Q: A glutamate on one of the target's helices is predicted to take hydrogen bonds from the backbone of a nanobody's CDR2 loop. The target is a CdiI immunity protein domain-containing protein from Bacillaceae.

Target sequence: MNIERIQHYIDYFSKDDFEFFSKNGWPYNYDSGVDEFINEFYQSDLIDTNYLETMNKHQKSHIELIKVADKDLLKSILTSYVRGERFSEGTWAEAISNKIFLNILIKLKELEEEAYI

Starting nanobody: QVQLVESGGGSVQPGESLRLSCQASGRLFILLNMAWYRQAPGKQRELVARILMLGLPDYGDSAWGRFTISRDNTRNTVYLQMTSLNVEDTAVYYCNGLLWAGDDDWEAPEYWGRGTQVTVSS

Here is the predicted structure of the unmutated complex.
């Protein structure tokens, strides 16, 4: 996912008072922009196929990990949340509500920009 | 691994409140999706409430409006605050923890407590 696509999703997840998802006591219903992000993630180089092993090595708050993570750890955290919805419905809603997707994307953009200095 | 120990069960009168606690051993608690289930005699076990590892709660039909689930990561503890109890709330209450993450070929580790009895009677 190139830096322009990362910025697009930073802008998307930064929306205020936006209904990213809704719930009626059953399955979460996600805004089409969330589904687009998930689909583009699966077509990207952000996938970490070894994320379970990596995440087992980092037994800390994910919110705190993102603040200090390198690119590879960010990919692992992101992959874990993206895949987690199939296992625990609501994982994307939790990631959105806690700005997990947003903060990962911001950190990825920062690291890419630092690499050009 | 993780061990889950419930406490706070007991006998109360209708309309009273109880607070259940579940304490998890080890450092994996912050990576667990936590839940409370209950099973009354002759009934199937049902979800009462769940709370995801970052604090997003969800409630079963029997609990909404009366019960509140919360977690304290510094104490490795999940709570169920039950209010306005009635006789139909009489059950064994079980703590459940589910380690997040998995793919289609792997089941995440799941942990259960032994349960705590809640009895609501006049």
């Amino acid at each position: 996912m190139n830096i322009e696509r990362i910025q697009h999703y930073i802008d998307y997840f930064s929306k205020d008072d936006f209904e990213f998802f809704s719930k009626n006591g059953w399955p979460y219903n996600y805004d089409s922009g969330v589904d687009e992000f998930i689909n583009e993630f699966y077509q990207s180089d952000l996938i970490d196929t070894n994320y379970l092993e990596t995440m087992n090595k980092h037994q800390k708050s994910h919110i705190e990990l993102i603040k200090v993570a390198d690119k590879d750890l960010l990919k692992s955290i992101l992959t874990s949340y993206v895949r987690g919805e199939r296992f625990s419905e609501g994982t994307w809603a939790e990631a959105i509500s806690n700005k997990i997707f947003l903060n990962i994307l911001i950190k990825l953009k920062e690291l890419e920009e630092e690499a050009y200095i | 691994q993780v061990q889950l120990v419930e406490s706070g069960g007991g006998s109360v009168q209708p309309g009273e409140s109880l607070r259940l606690s579940c304490q998890a051993s080890g450092r994996l608690f912050i990576l667990l999706n936590m839940a409370w289930y209950r099973q009354a005699p002759g009934k199937q076990r049902e979800l009462v409430a769940r709370i995801l590892m970052l604090g997003l709660p969800d409630y079963g039909d029997s609990a909404w409006g009366r019960f509140t689930i919360s977690r304290d990561n510094t104490r490795n503890t999940v709570y169920l605050q039950m209010t306005s109890l009635n006789v139909e709330d009489t059950a064994v209450y079980y703590c459940n923890g589910l380690l997040w993450a998995g793919d289609d070929d792997w089941e995440a580790p799941e942990y259960w407590g032994r349960g705590t009895q809640v009895t609501v009677s006049s």

What surrounds that glutamate?

A: It is the target's E94, with both chains numbered sequentially rather than by an antibody scheme. The binder's CDR2 wraps around it, CDR1 lies along the target's Q59 to H62, and CDR3 reaches the target's Y51, S80 and R86. All structures and outcomes here are computed, not measured.

Q: Each step modifies the incumbent, the best design so far. Which is predicted to bind more tightly, L31F+D105E+A108P or the start?

A: The variant, by a wide margin, so it becomes the incumbent. In CDR1, F31 packs against the target's Q59 and H62 as leucine does, though the binder's L28 and I30 lose their contacts. In CDR3, E105 makes no lasting contact, while P108 newly meets the target's F87. Proline may also stiffen the loop, but this step cannot apportion the credit.

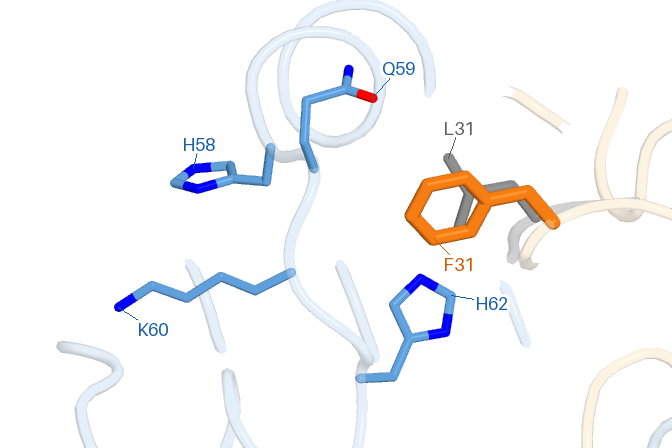
L31F beside the target's Q59 and H62, with the old side chain gray, the new one orange and target residues blue. These views use one predicted model apiece and draw its polar contacts as dashes; the description keeps to bonds found in a majority of the models.

Q: In which direction does P108S push predicted binding?

A: Sharply downward. Serine still touches the target's F87, and the binder's D103 gains a salt bridge to the target's R83, but F31 loses the target's H62 and D103 its Y51. Proline's rigid, nonpolar ring probably offers more than simple contact.

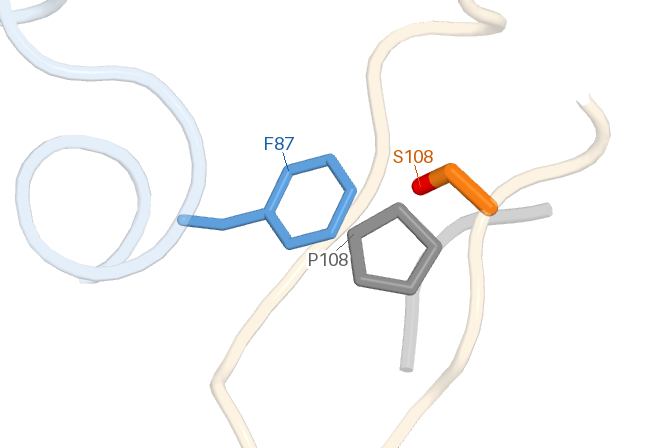
P108S beside the target's F87.

Q: How, if at all, would G102V move binding?

A: Far downward, by prediction. This CDR3 position keeps its backbone hydrogen bond to the target's Y51, and valine adds packing on the target's Y51 and L52. Yet the binder's N33 and D58 lose hydrogen bonds to the target's S88 and Y28. The added bulk may shift the whole nanobody.

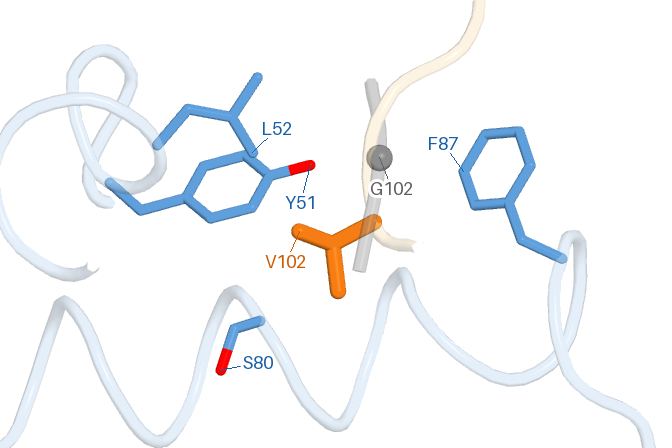
G102V near the target's Y51 and L52.

Q: What is the expected outcome of F31N+D58W+D103N?

A: Likely weaker binding than the incumbent's. N31 lets go of the target's Q59 and H62. In CDR2, W58 rests on the target's W26 and P27 but gives up aspartate's salt bridge to K23 and hydrogen bond to Y28. N103 keeps its packing, so the other replacements are likelier causes.

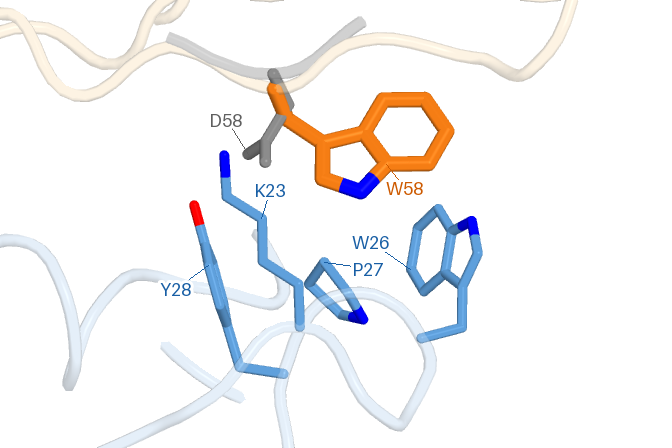
D58W among the target's K23, W26, P27 and Y28.

Q: Should I worry that R50M+L54N+L56F might wreck binding?

A: Yes, binding is predicted to worsen greatly, and no reliable complex emerges. In the incumbent's CDR2, R50 hydrogen-bonds to the backbone of the target's E89, L54 nestles among its Y81, E94, N98 and I100, and L56 lies on its Y28, A93 and E94. Methionine cannot make arginine's bond, asparagine is polar and phenylalanine is bulkier, so any could be responsible.

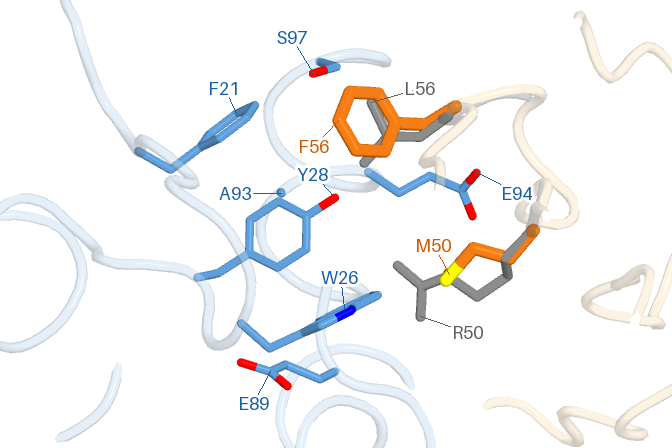
L56F and R50M, overlaid on the earlier pose, near the target's Y28, E89 and E94.

Q: Which should bind more tightly, A101V or the incumbent?

A: A101V is plainly favored and becomes the incumbent. Alanine in CDR3 only grazes the target's L52, whereas valine packs against its S80. Filling that small gap seems to outweigh the contact the binder's D103 loses with the target's Y51.

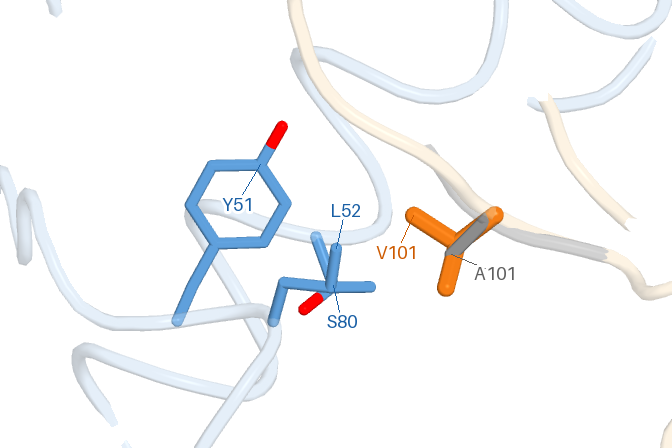
A101V near the target's L52 and S80.

Q: Which way does F31T+N33L+W106M push binding?

A: Steeply downward in the prediction, with the docking left uncertain. The replacements remove F31's ring from the target's Q59 and H62, N33's hydrogen bond to its S88, and W106's ring from its L52. Their effects cannot be separated.

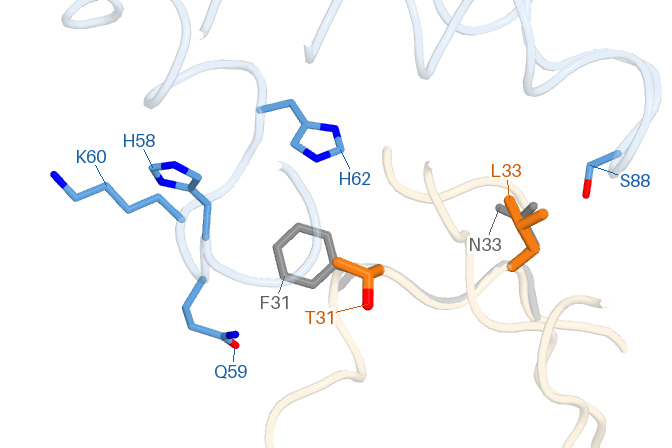
F31T and N33L, overlaid on the earlier pose, near the target's Q59, H62 and S88.

Q: Would L54M move binding in either direction?

A: Downward, as modelled. Methionine keeps the backbone bond to the target's E94 and the packing on N98 and I100, but trades Y81 for I63. This pocket may prefer leucine's branched shape to a flexible, unbranched chain.

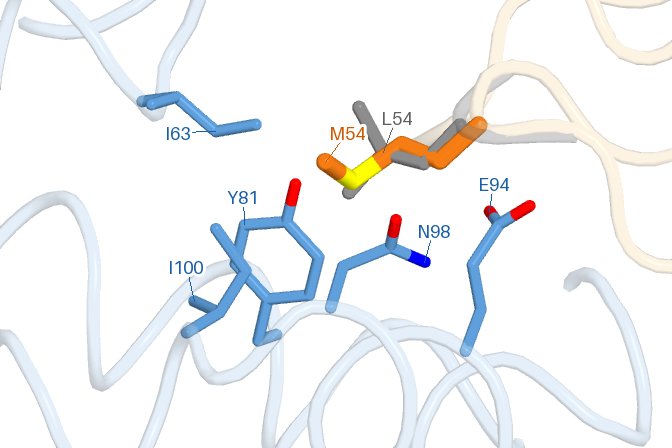
L54M among the target's I63, Y81, E94, N98 and I100.

Q: What outcome is expected for D103S?

A: Likely much weaker binding. Aspartate packs on the target's L52, while serine merely brushes L52 and F87. The binder's V101 and W106 lose their packing too, suggesting that D103 helps hold CDR3 in shape.

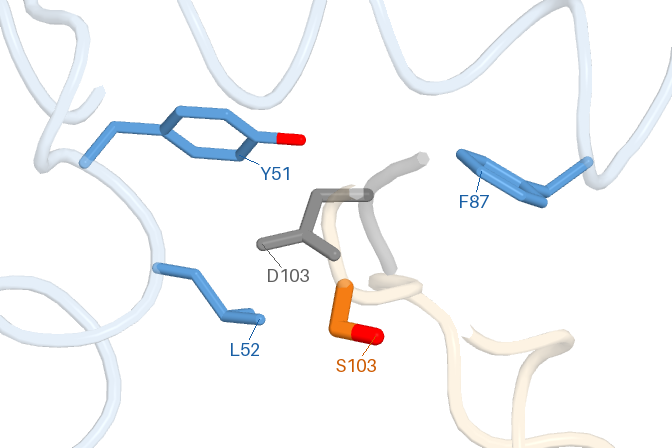
D103S near the target's L52 and F87.

Q: Could L54R ruin binding?

A: Yes, a large drop is predicted, with no dependable placement on the target. Although the target's E94 is acidic, a long, charged arginine probably cannot fit where leucine sits against Y81 and I100.

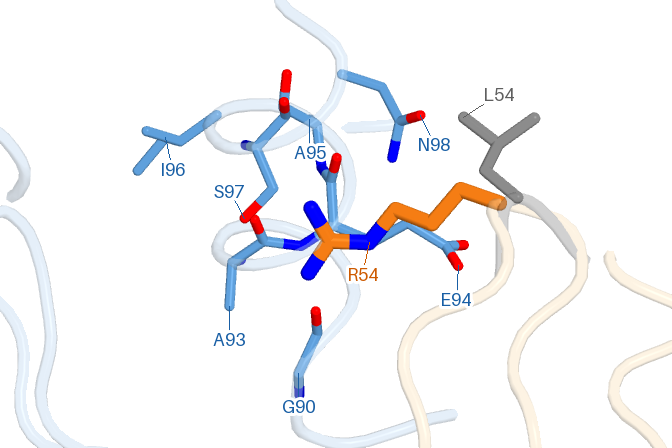
L54R, overlaid on the earlier pose, near the target's E94, S97 and N98.

Q: Between L54H and the incumbent, which is the tighter predicted binder?

A: The incumbent, by far. Histidine keeps leucine's contacts, adds the target's I63 and hydrogen-bonds to its Y81. The contacts don't explain the drop, though burying a polar ring may be costly.

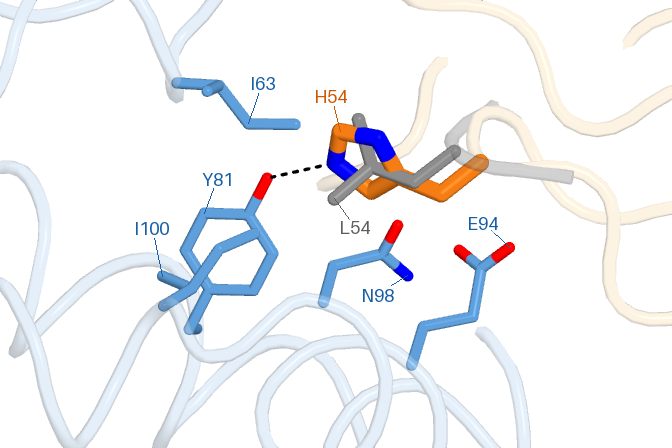
L54H among the target's I63, Y81, E94, N98 and I100.

Q: Where does F31S+D103H+D104S send predicted binding?

A: Far downward. S31 leaves the target's Q59 and H62, H103 scarcely reaches its L52, and S104 forfeits aspartate's salt bridges to its R83 and R86. The binder's G102 also loses its backbone bond. Both CDR1 and CDR3 appear to loosen.

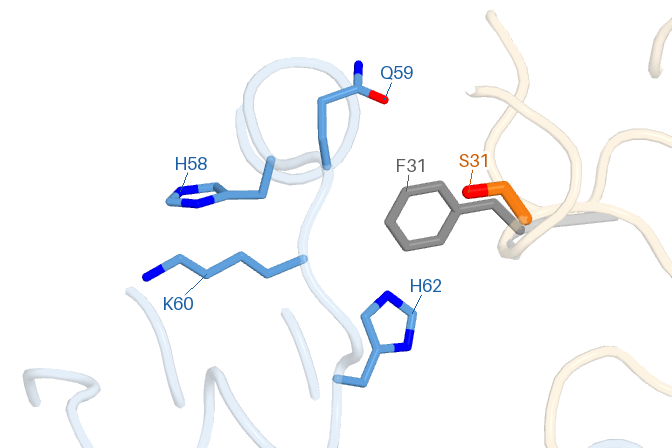
F31S near the target's Q59 and H62.

Q: What shift, if any, would L54Y+L98G+G102P bring?

A: A large predicted fall, without a convincing bound structure. Tyrosine may crowd leucine's pocket, and glycine removes a CDR3 side chain that skims the target's F87 and S88. Proline restricts the backbone where G102 bonds to the target's Y51. None can be blamed alone.

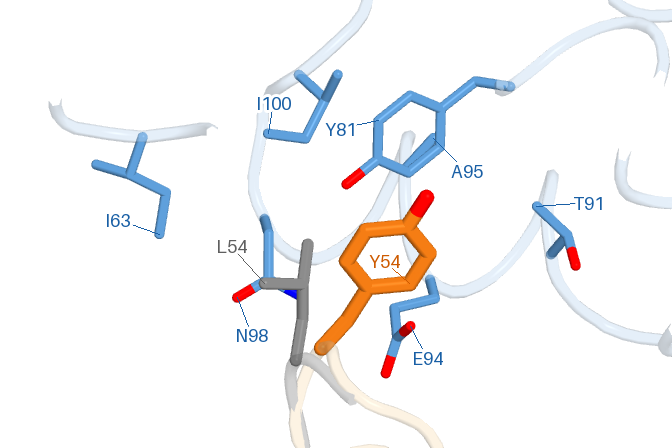
L54Y, overlaid on the earlier pose, near the target's Y81, E94 and I100.

Q: What should I expect from M53R?

A: Likely far weaker binding, and the complex is uncertain. This CDR2 methionine lies against the target's H62 and Y81, ring surfaces that presumably suit a nonpolar chain better than a charged one.

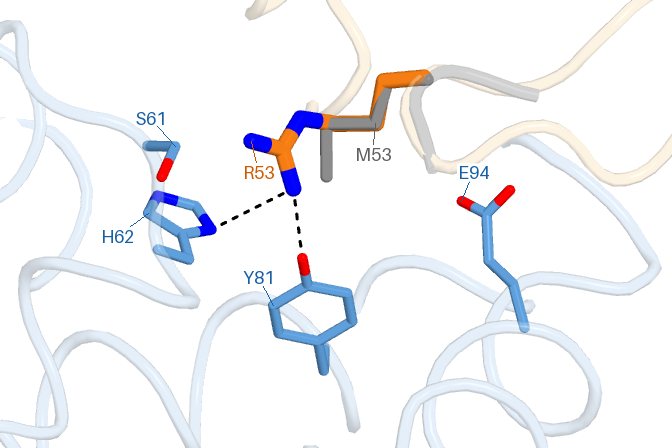
M53R near the target's H62 and Y81.

Q: Should I be concerned about L98V?

A: Yes, binding is predicted to weaken. Leucine just reaches the target's F87 and S88, and the shorter valine makes no stable contact. That light touch may matter, or leucine may support CDR3.

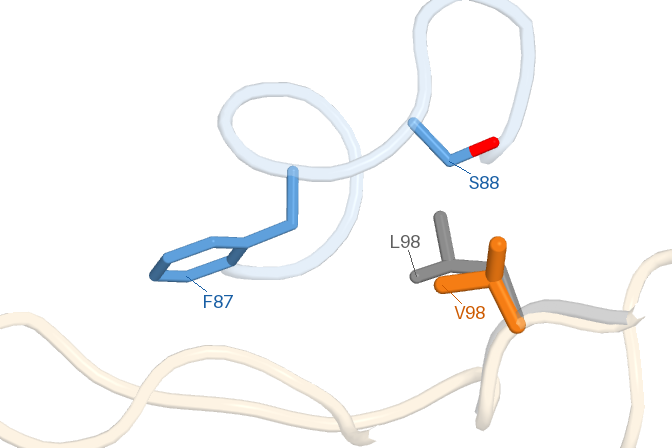
L98V near the target's F87 and S88.

Q: Is L54F or the incumbent expected to bind more tightly?

A: The incumbent, by a long way, and the variant finds no trustworthy position. Phenylalanine is nonpolar like leucine, so the space between the target's Y81, E94 and I100 appears to select for size and shape too.

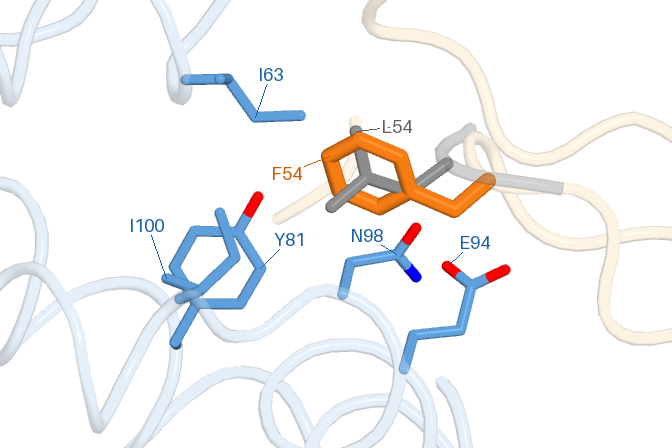
L54F near the target's Y81, E94 and I100.

Q: In which direction does L52Y+L54Y+G102K push binding?

A: Strongly downward, by prediction, with no clear docking. The binder's L52 normally packs on the target's G90 and E94, next to L54. Tyrosines may overfill both CDR2 sites, while lysine adds bulk where valine already fares poorly.

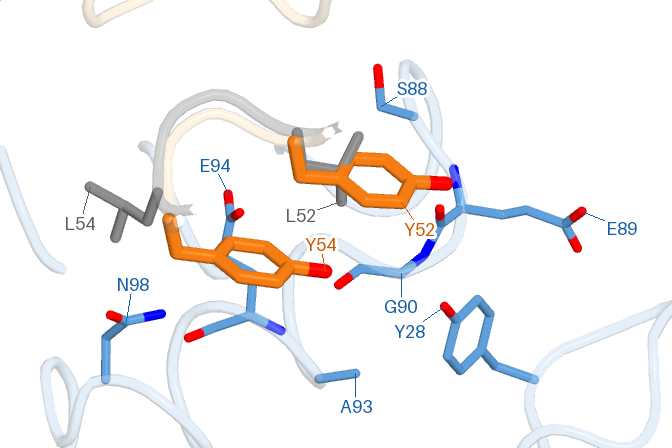
L54Y and L52Y, overlaid on the earlier pose, near the target's G90 and E94.

Q: How would L54Y+G55A+L56Q move binding?

A: Well downward in the modelling, again without a credible complex. These positions form the turn whose backbone bonds to the target's E94. Tyrosine adds bulk, alanine may strain the turn, and glutamine puts a polar group where leucine meets the target's Y28 and A93.

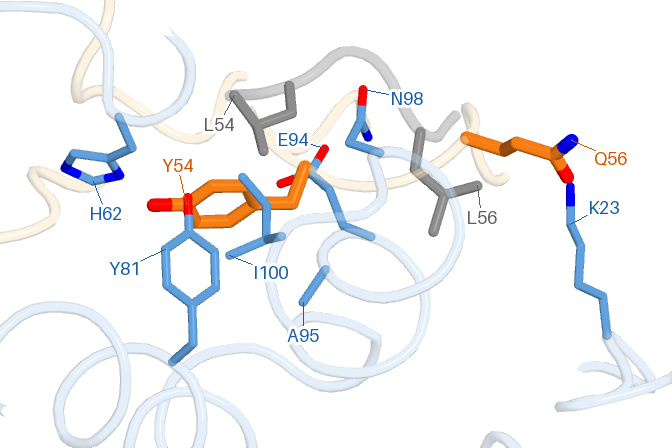
L54Y and L56Q, overlaid on the earlier pose, near the target's Y81 and E94.

Q: What is the expected outcome of N33T?

A: Likely much weaker binding. Threonine keeps the hydrogen bond to the target's S88, but the binder's L54 loses the target's Y81. A branched side chain in CDR1 may nudge CDR2, though the contacts explain little of so large a drop.

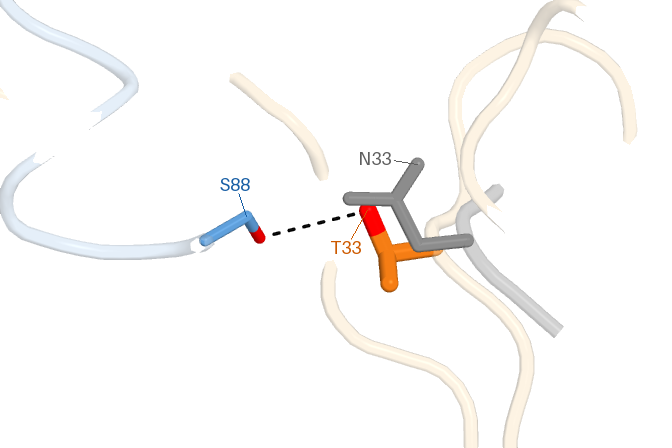
N33T beside the target's S88.

Q: Which design comes out best overall?

A: The one carrying L31F+A101V+D105E+A108P. It has a confidently modelled interface and is predicted to bind far better than the start.

Final nanobody: QVQLVESGGGSVQPGESLRLSCQASGRLFIFLNMAWYRQAPGKQRELVARILMLGLPDYGDSAWGRFTISRDNTRNTVYLQMTSLNVEDTAVYYCNGLLWVGDDEWEPPEYWGRGTQVTVSS

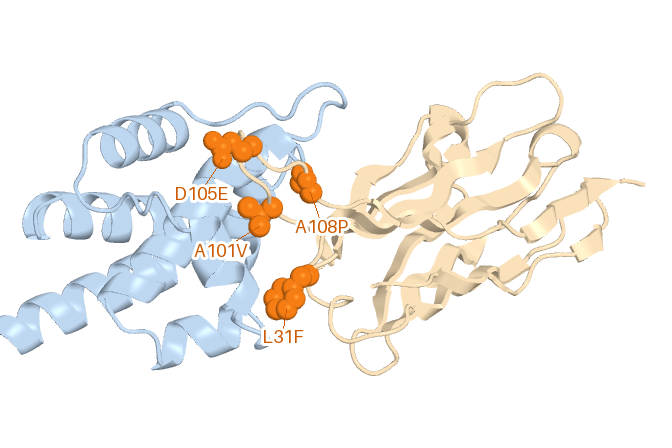
The final complex, with the target pale blue, the binder pale orange and side chains that differ from the start as orange spheres.

Q: What does this target want from a binder?

A: The predictions favor a CDR2 turn that offers its backbone to the target's E94, with leucine at binder position 54 against the target's Y81 and I100, and methionine at 53. The best design also keeps R50, L52, G55 and L56, though none is tested alone. In CDR1, the predictions favor asparagine at 33 for the target's S88 and, less certainly, a large nonpolar residue at 31.

In CDR3, they favor leucine at 98, valine at 101, glycine at 102, aspartate at 103 and proline at 108 against the target's F87. W100 and W106 supply aromatic packing, and D104 pairs with the target's R83 and R86. They disfavor rings, charge or an unbranched chain at 54, arginine at 53, bulk at 102 and serine at 103 or 108, even when a replacement adds contacts.